Client: The target is a Roadblock/LAMTOR2 domain-containing protein from the melanogaster group of fruit flies, possibly just one domain of it. Where does my 85-residue minibinder sit on it?

Target sequence: MPRDSVQETFNRLTELPGVMGAILVDGSGTVLRSNVNESASQVYANRLVQLVTMSRDLVRDVEPSDDLAYVRLRTRKQELMVATESQHTIIVIQDVQSLDQTRRSTSASARNSTAYDRGSVS

Starting binder: MSEEGLSPEERRIARALRRVELHIALELVAGDPEGVRRVLARQVPPGASPEEVDRLLEAYLEMISQGDAEAPEKVFERIEELRSQ

A model of the two together, with the target as the first chain:
Amino acid sequence: MPRDSVQETFNRLTELPGVMGAILVDGSGTVLRSNVNESASQVYANRLVQLVTMSRDLVRDVEPSDDLAYVRLRTRKQELMVATESQHTIIVIQDVQSLDQTRRSTSASARNSTAYDRGSVS
Amino acid sequence: MSEEGLSPEERRIARALRRVELHIALELVAGDPEGVRRVLARQVPPGASPEEVDRLLEAYLEMISQGDAEAPEKVFERIEELRSQ
Repeated sequence: MPRDSVQETFNRLTELPGVMGAILVDGSGTVLRSNVNESASQVYANRLVQLVTMSRDLVRDVEPSDDLAYVRLRTRKQELMVATESQHTIIVIQDVQSLDQTRRSTSASARNSTAYDRGSVS
Repeated sequence: MSEEGLSPEERRIARALRRVELHIALELVAGDPEGVRRVLARQVPPGASPEEVDRLLEAYLEMISQGDAEAPEKVFERIEELRSQ
């Protein structure tokens, strides 16, 4: 059983709670791996690679010795994480509603009125 | 230098995916020590000792208590050092 490594790690990423999809894009803009439908994958890849390019330019213009690490976008429905390594781009799409539901289910231990709301600060 | 039959490019891609995985997983557990421990134990290479996981956990929790926004990245780099050994 091969233990590798790109496919296995991609699968683990997509299995994280609330992750709706992930997309791996190469330096030419080609989608190498995706669990998102083909047309949506291409839209995400095209737009987010452009965003990363502009973001990297901004970071270097402000501080030439710095470099972009990643970009995070929080929308009302999703959280996107866009990271680059070498010439590859990794896009993760997380459904906030699904994640919140999952967390509520796994935290079924009583969520009575919380003791924290007294605001006893020290 | 290829160690597991992976090309250098494949190693870089797998590393990048592990990095993103760790960042997201740590945020999902929101600093809960038990959750962080489970995340770290899953990320370390198979030969890592329980003591190494405990040191990573302690370092991470200390860094976030100090407001160190680089905590996930610093822990990632330590894990990758273990993997390269």

Consultant: The binder's first helix lies across a surface formed by a target helix, including Val6, Thr9, Phe10 and Leu13, and strands carrying Met81, Ile90 and Val92. The site also includes the target's charged Arg12, Arg72 and Glu85. All structures and binding changes here are computed by a prediction model, not measured.

Client: What does Arg11Lys do, in the binder's first helix?

Consultant: The modelled interaction is about the same, so the starting design stays. Neither side chain has a lasting contact with the target, and the positive charge is preserved.

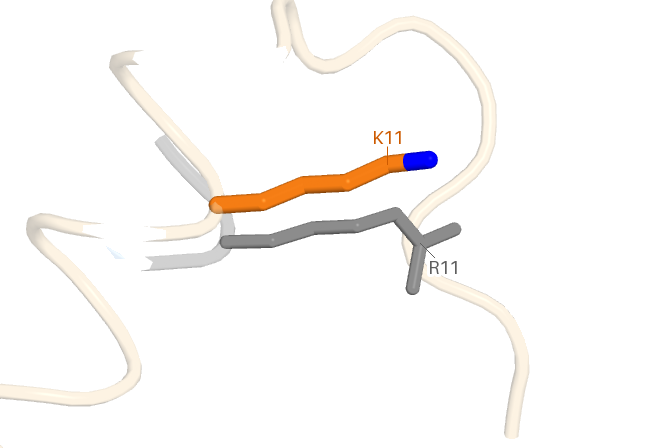
Arg11Lys, with the old side chain gray and the new one orange; target residues, blue in close-ups, are too distant to be drawn here. Throughout, dashed lines are the polar contacts of just the one model drawn; a bond that most other predictions lack is treated as absent in the text.

Client: And Leu17Gln, further along that helix?

Consultant: That is a large predicted loss, and it is dropped. Leucine rests against the target's Val6, Thr9, Phe10 and Ile90. Glutamine occupies much the same place, hydrogen bonding to Thr9 and the Val6 backbone, while binder Arg19 gains a salt bridge to target Glu85. These bonds probably cannot repay the cost of burying a polar amide among greasy side chains.

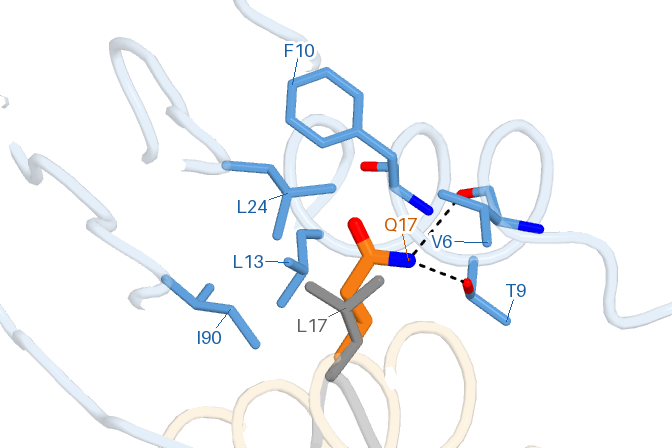
Leu17Gln among target Val6, Thr9, Phe10, Leu13 and Ile90.

Client: How about Gln43Asn, in the second helix?

Consultant: Predicted binding hardly moves, so Gln43 remains. Glutamine only grazes target Arg12, whereas the shorter asparagine hydrogen bonds to it. Binder Arg19 and Glu21 also pick up contacts, without an overall benefit.

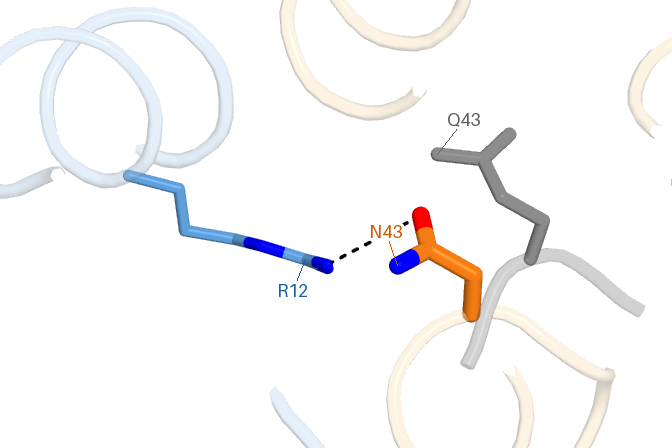
Gln43Asn beside target Arg12.

Client: Back in the first helix, what happens with Val20Ala?

Consultant: The modelled interaction gets weaker, and valine stays. It touches target Leu13 and Ile90, while alanine reaches only Leu13. The smaller side chain likely leaves a gap between the target's helix and its strands.

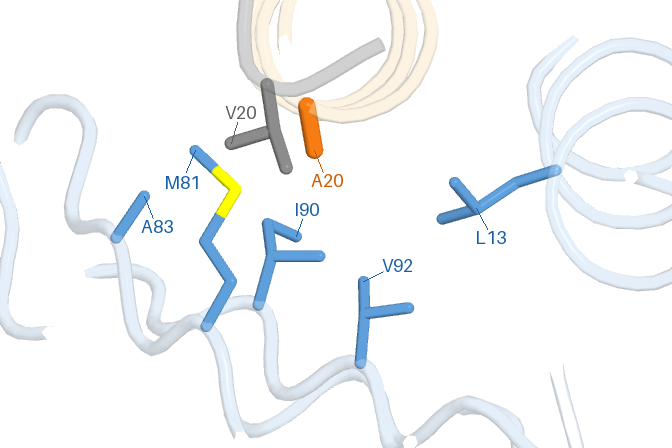
Val20Ala with target Leu13, Met81, Ala83, Ile90 and Val92.

Client: What about Ile24Asn, a turn further on?

Consultant: This design is far less likely to bind, by the model, and is set aside. Isoleucine nestles among target Leu16, Met81, Val92 and Gln94. Asparagine gives up that packing and makes only a hydrogen bond to Gln94, which suggests that hydrophobic coverage is what this patch needs.

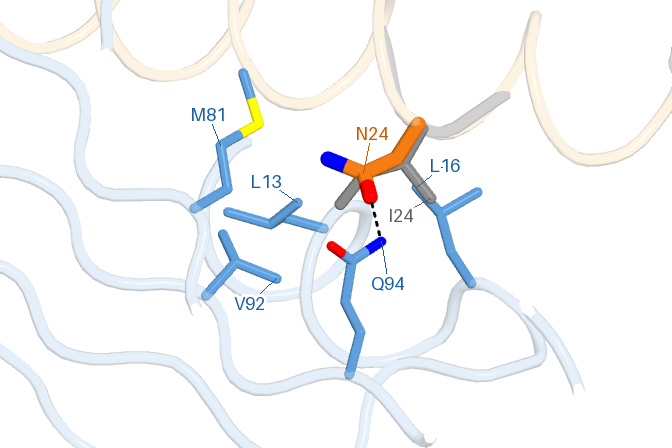
Ile24Asn, with the old binder laid onto the new pose, near target Leu16, Met81, Val92 and Gln94.

Client: How does Ala14Leu fare, earlier in the same helix?

Consultant: It brings a predicted gain and becomes the best design so far. Alanine scarcely reaches target Ser5, Val6 and Thr9, but leucine settles against them, plausibly filling spare room along the target's helix. Elsewhere, binder Arg15 gains contact with target Glu85 and binder Ala16 with target Ile90, while binder Arg18 loses contact with Thr9.

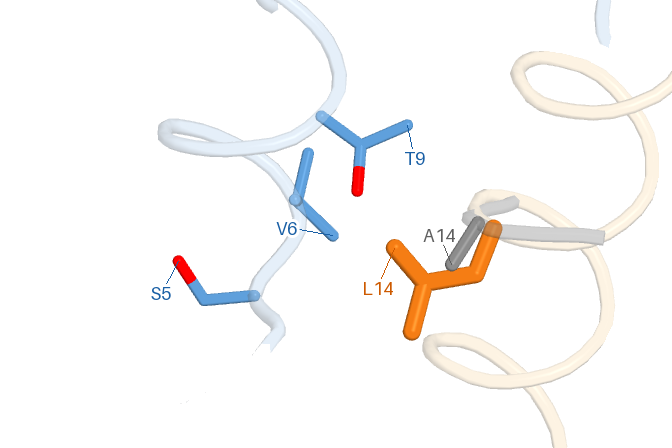
Ala14Leu alongside target Ser5, Val6 and Thr9.

Client: With Leu14 in place, what does Arg12Met do in the binder's first helix?

Consultant: There is no real predicted change, and it is not adopted. Arginine and methionine both just brush target Ser86, so the charge at this peripheral position seems to matter little.

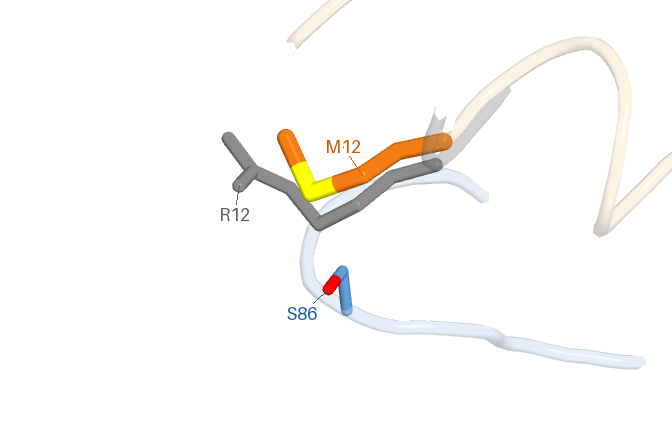
Binder Arg12Met near target Ser86.

Client: And Leu17Tyr?

Consultant: The modelled interaction gets much weaker, so leucine is retained. In the best design so far it contacts target Thr9, Phe10 and Ile90. Tyrosine adds Val6, Leu13 and Leu24, but touching more residues need not mean fitting well. Its bulky ring and polar hydroxyl may both be awkward here. Together with the glutamine result, this points to a pocket suited to a nonpolar side chain of moderate size.

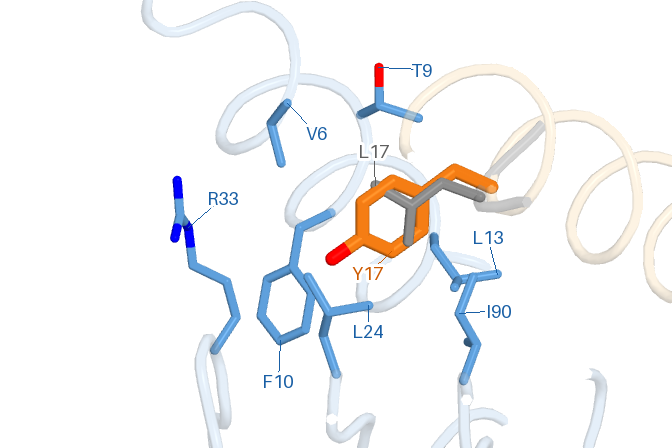
Leu17Tyr among target Val6, Thr9, Phe10, Leu13, Leu24 and Ile90.

Client: What comes of Glu27Asp, near the end of the first helix?

Consultant: A predicted loss, so glutamate stays. In the best design so far it forms salt bridges with target Arg72 and Arg103, hydrogen bonds to Gln94 and leans on Leu99. Aspartate keeps only the Arg103 bridge. It has the same charge but is one carbon shorter, so reach is the likely problem.

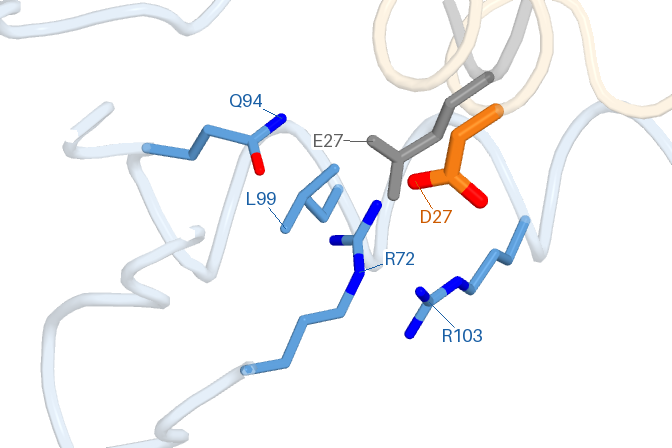
Glu27Asp with target Arg72, Gln94, Leu99 and Arg103.

Client: What about the same substitution in the binder's opening loop, Glu4Asp?

Consultant: The design is about as likely to bind, by the model, and Glu4 remains. Neither residue engages the target steadily, so shortening this side chain has no evident contact to break.

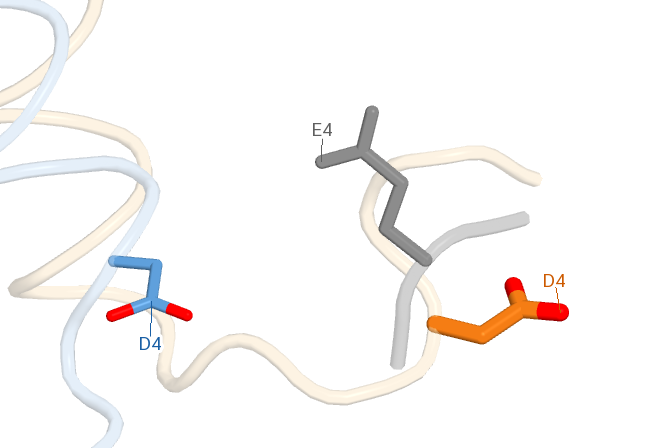
Binder Glu4Asp near the target's own Asp4.

Client: How does His23Trp do, in the first helix?

Consultant: The modelled interaction holds level, and histidine stays. Both rings lie against target Met81. The larger tryptophan also reaches target Tyr70, while binder Ala16 loses touch with target Ile90. There appears to be room for bulk here, but no reward for it.

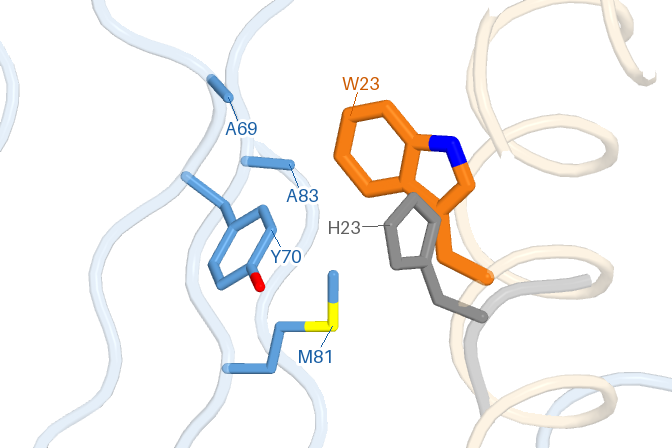
His23Trp beside target Ala69, Tyr70, Met81 and Ala83.

Client: And Val20Leu?

Consultant: It makes binding less likely, by the model, and is not kept. Leucine still meets target Ile90, but trades valine's contact with Leu13 for Met81 and Ala83. Binder Arg15 also comes away from target Glu85. Since both a smaller and a larger side chain do worse, valine's size and shape seem well matched to this spot.

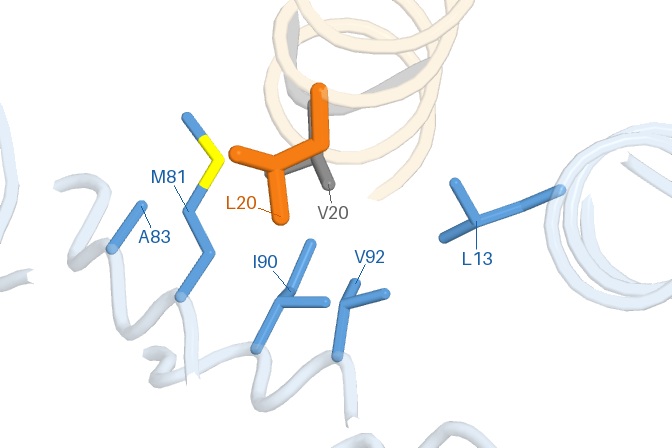
Val20Leu with target Leu13, Met81, Ala83, Ile90 and Val92.

Client: What does Glu27Ala do?

Consultant: It weakens the modelled interaction, so Glu27 stays. Alanine has no stable contact with the target, giving up the salt bridges to Arg72 and Arg103 along with the Gln94 and Leu99 contacts. Binder Ile24 also loses target Met81. With the aspartate result, this suggests that the position needs both negative charge and length.

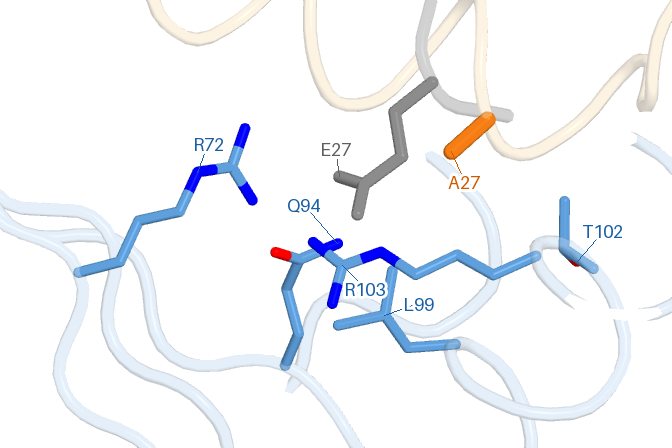
Glu27Ala near target Arg72, Gln94, Leu99 and Arg103.

Client: What about Arg83Tyr, in the binder's fourth helix?

Consultant: The modelled interaction gets stronger, and Tyr83 joins Leu14 in the best design so far. Neither arginine nor tyrosine makes a persistent contact with the target, so the contacts do not explain this gain.

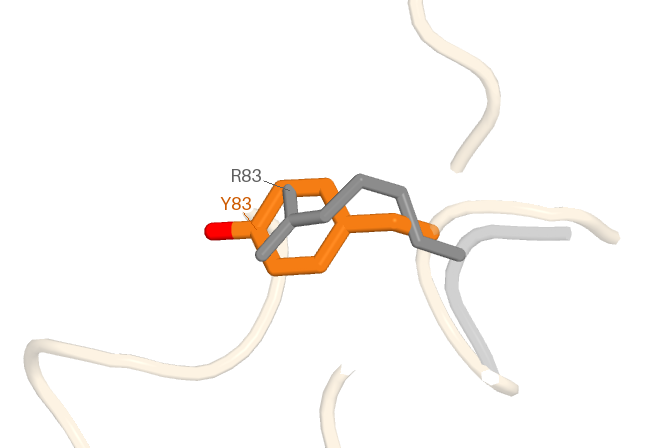
Arg83Tyr, with no target residue near enough to be drawn.

Client: On that background, how does Ala16Leu fare in the first helix?

Consultant: Predicted binding is essentially unchanged, so alanine remains. It already touches target Glu85 and Ile90. Leucine spreads further, onto Ala83, Thr84, His88 and Thr89, while binder Arg12 loses contact with target Ser86. The substitution that helps at position 14 is therefore merely tolerated here, perhaps because much of the added surface is polar.

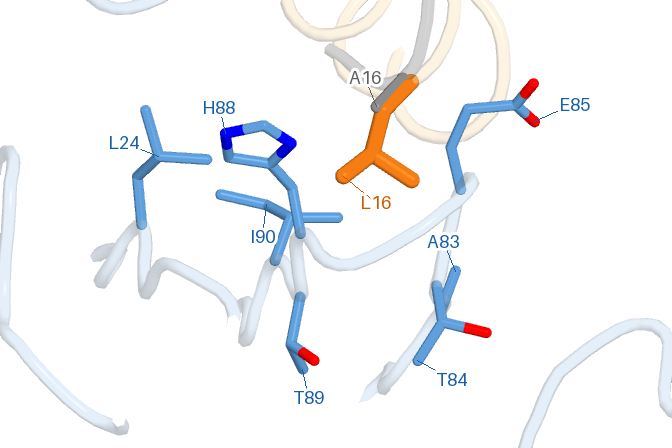
Ala16Leu against target Ala83, Thr84, Glu85, His88, Thr89 and Ile90.

Client: And Leu28Gln, at the far end of that helix?

Consultant: The model shows neither gain nor loss, and Leu28 stays. Glutamine preserves leucine's contact with target Pro17 and adds a hydrogen bond to its backbone. Unlike binder positions 17 and 24, this one accepts an amide, possibly because it lies at the rim of the site, within reach of water.

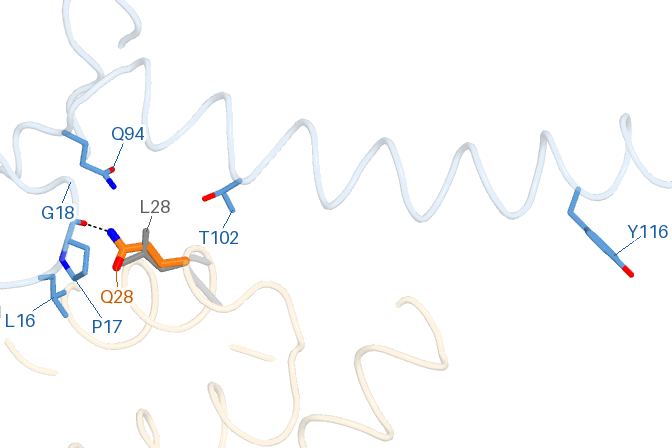
Leu28Gln near target Leu16, Pro17 and Gly18.

Client: What does Glu27Asp do now that Tyr83 is present?

Consultant: It is again a predicted loss and is left out. Here glutamate pairs with target Arg72 and Arg103, and aspartate only with Arg103. Losing the same salt bridge on both backgrounds supports the idea that the shorter acid cannot span these arginines.

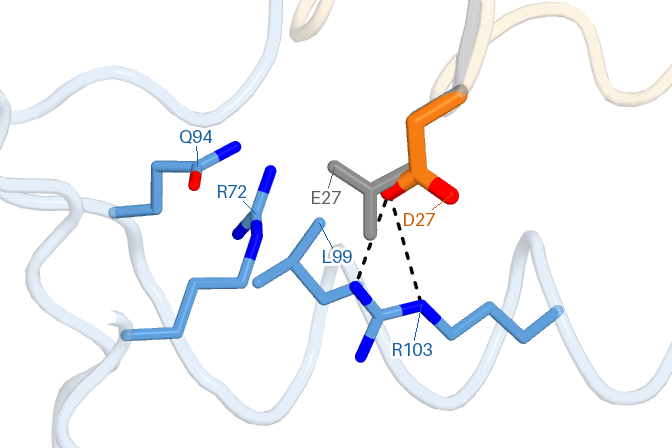
Glu27Asp in the Tyr83 design, with target Arg72, Gln94, Leu99 and Arg103.

Client: How about Arg19Lys, in the middle of the first helix?

Consultant: The modelled interaction is about as strong as before, so arginine remains. It hydrogen bonds to the backbone of target Ala69, whereas lysine lies against target Glu85 and forms a salt bridge with it. One polar interaction apparently substitutes for the other.

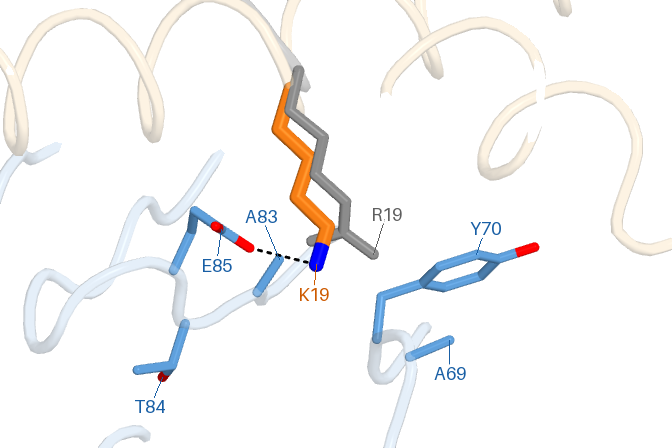
Arg19Lys with target Ala69, Tyr70 and Glu85.

Client: Which design is best overall?

Consultant: The one carrying Ala14Leu+Arg83Tyr. By the model, it is more likely to bind than the starting design, and its interface is predicted with confidence.

Its sequence is: MSEEGLSPEERRILRALRRVELHIALELVAGDPEGVRRVLARQVPPGASPEEVDRLLEAYLEMISQGDAEAPEKVFERIEELYSQ

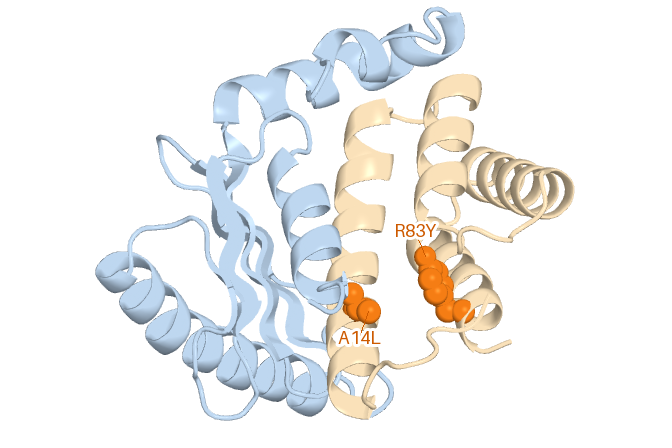
The whole final complex, with the target pale blue, the binder pale orange and the side chains from Ala14Leu+Arg83Tyr as orange spheres.

Client: So what does this target want from a binder?

Consultant: The predictions favor a helix with a closely fitted hydrophobic face. On the binder, that means Leu17 against target Thr9, Phe10 and Ile90, Val20 between target Leu13 and Ile90, and Ile24 over target Leu16, Met81 and Val92. Leucine at binder position 14 extends that face along target Ser5, Val6 and Thr9. At position 27, they favor glutamate, an acid long enough to reach both Arg72 and Arg103 on the target. Binder Tyr83 is favored too, though it offers no lesson about contacts.

The changes to avoid, by the model, are polar amides at binder positions 17 and 24, tyrosine at 17, shrinking or enlarging Val20, and shortening or removing the acid at 27. Positions 12, 16, 19, 23, 28 and 43 tolerate the mutations tried without a predicted gain, so an added hydrogen bond or a wider footprint does not in itself make a better design.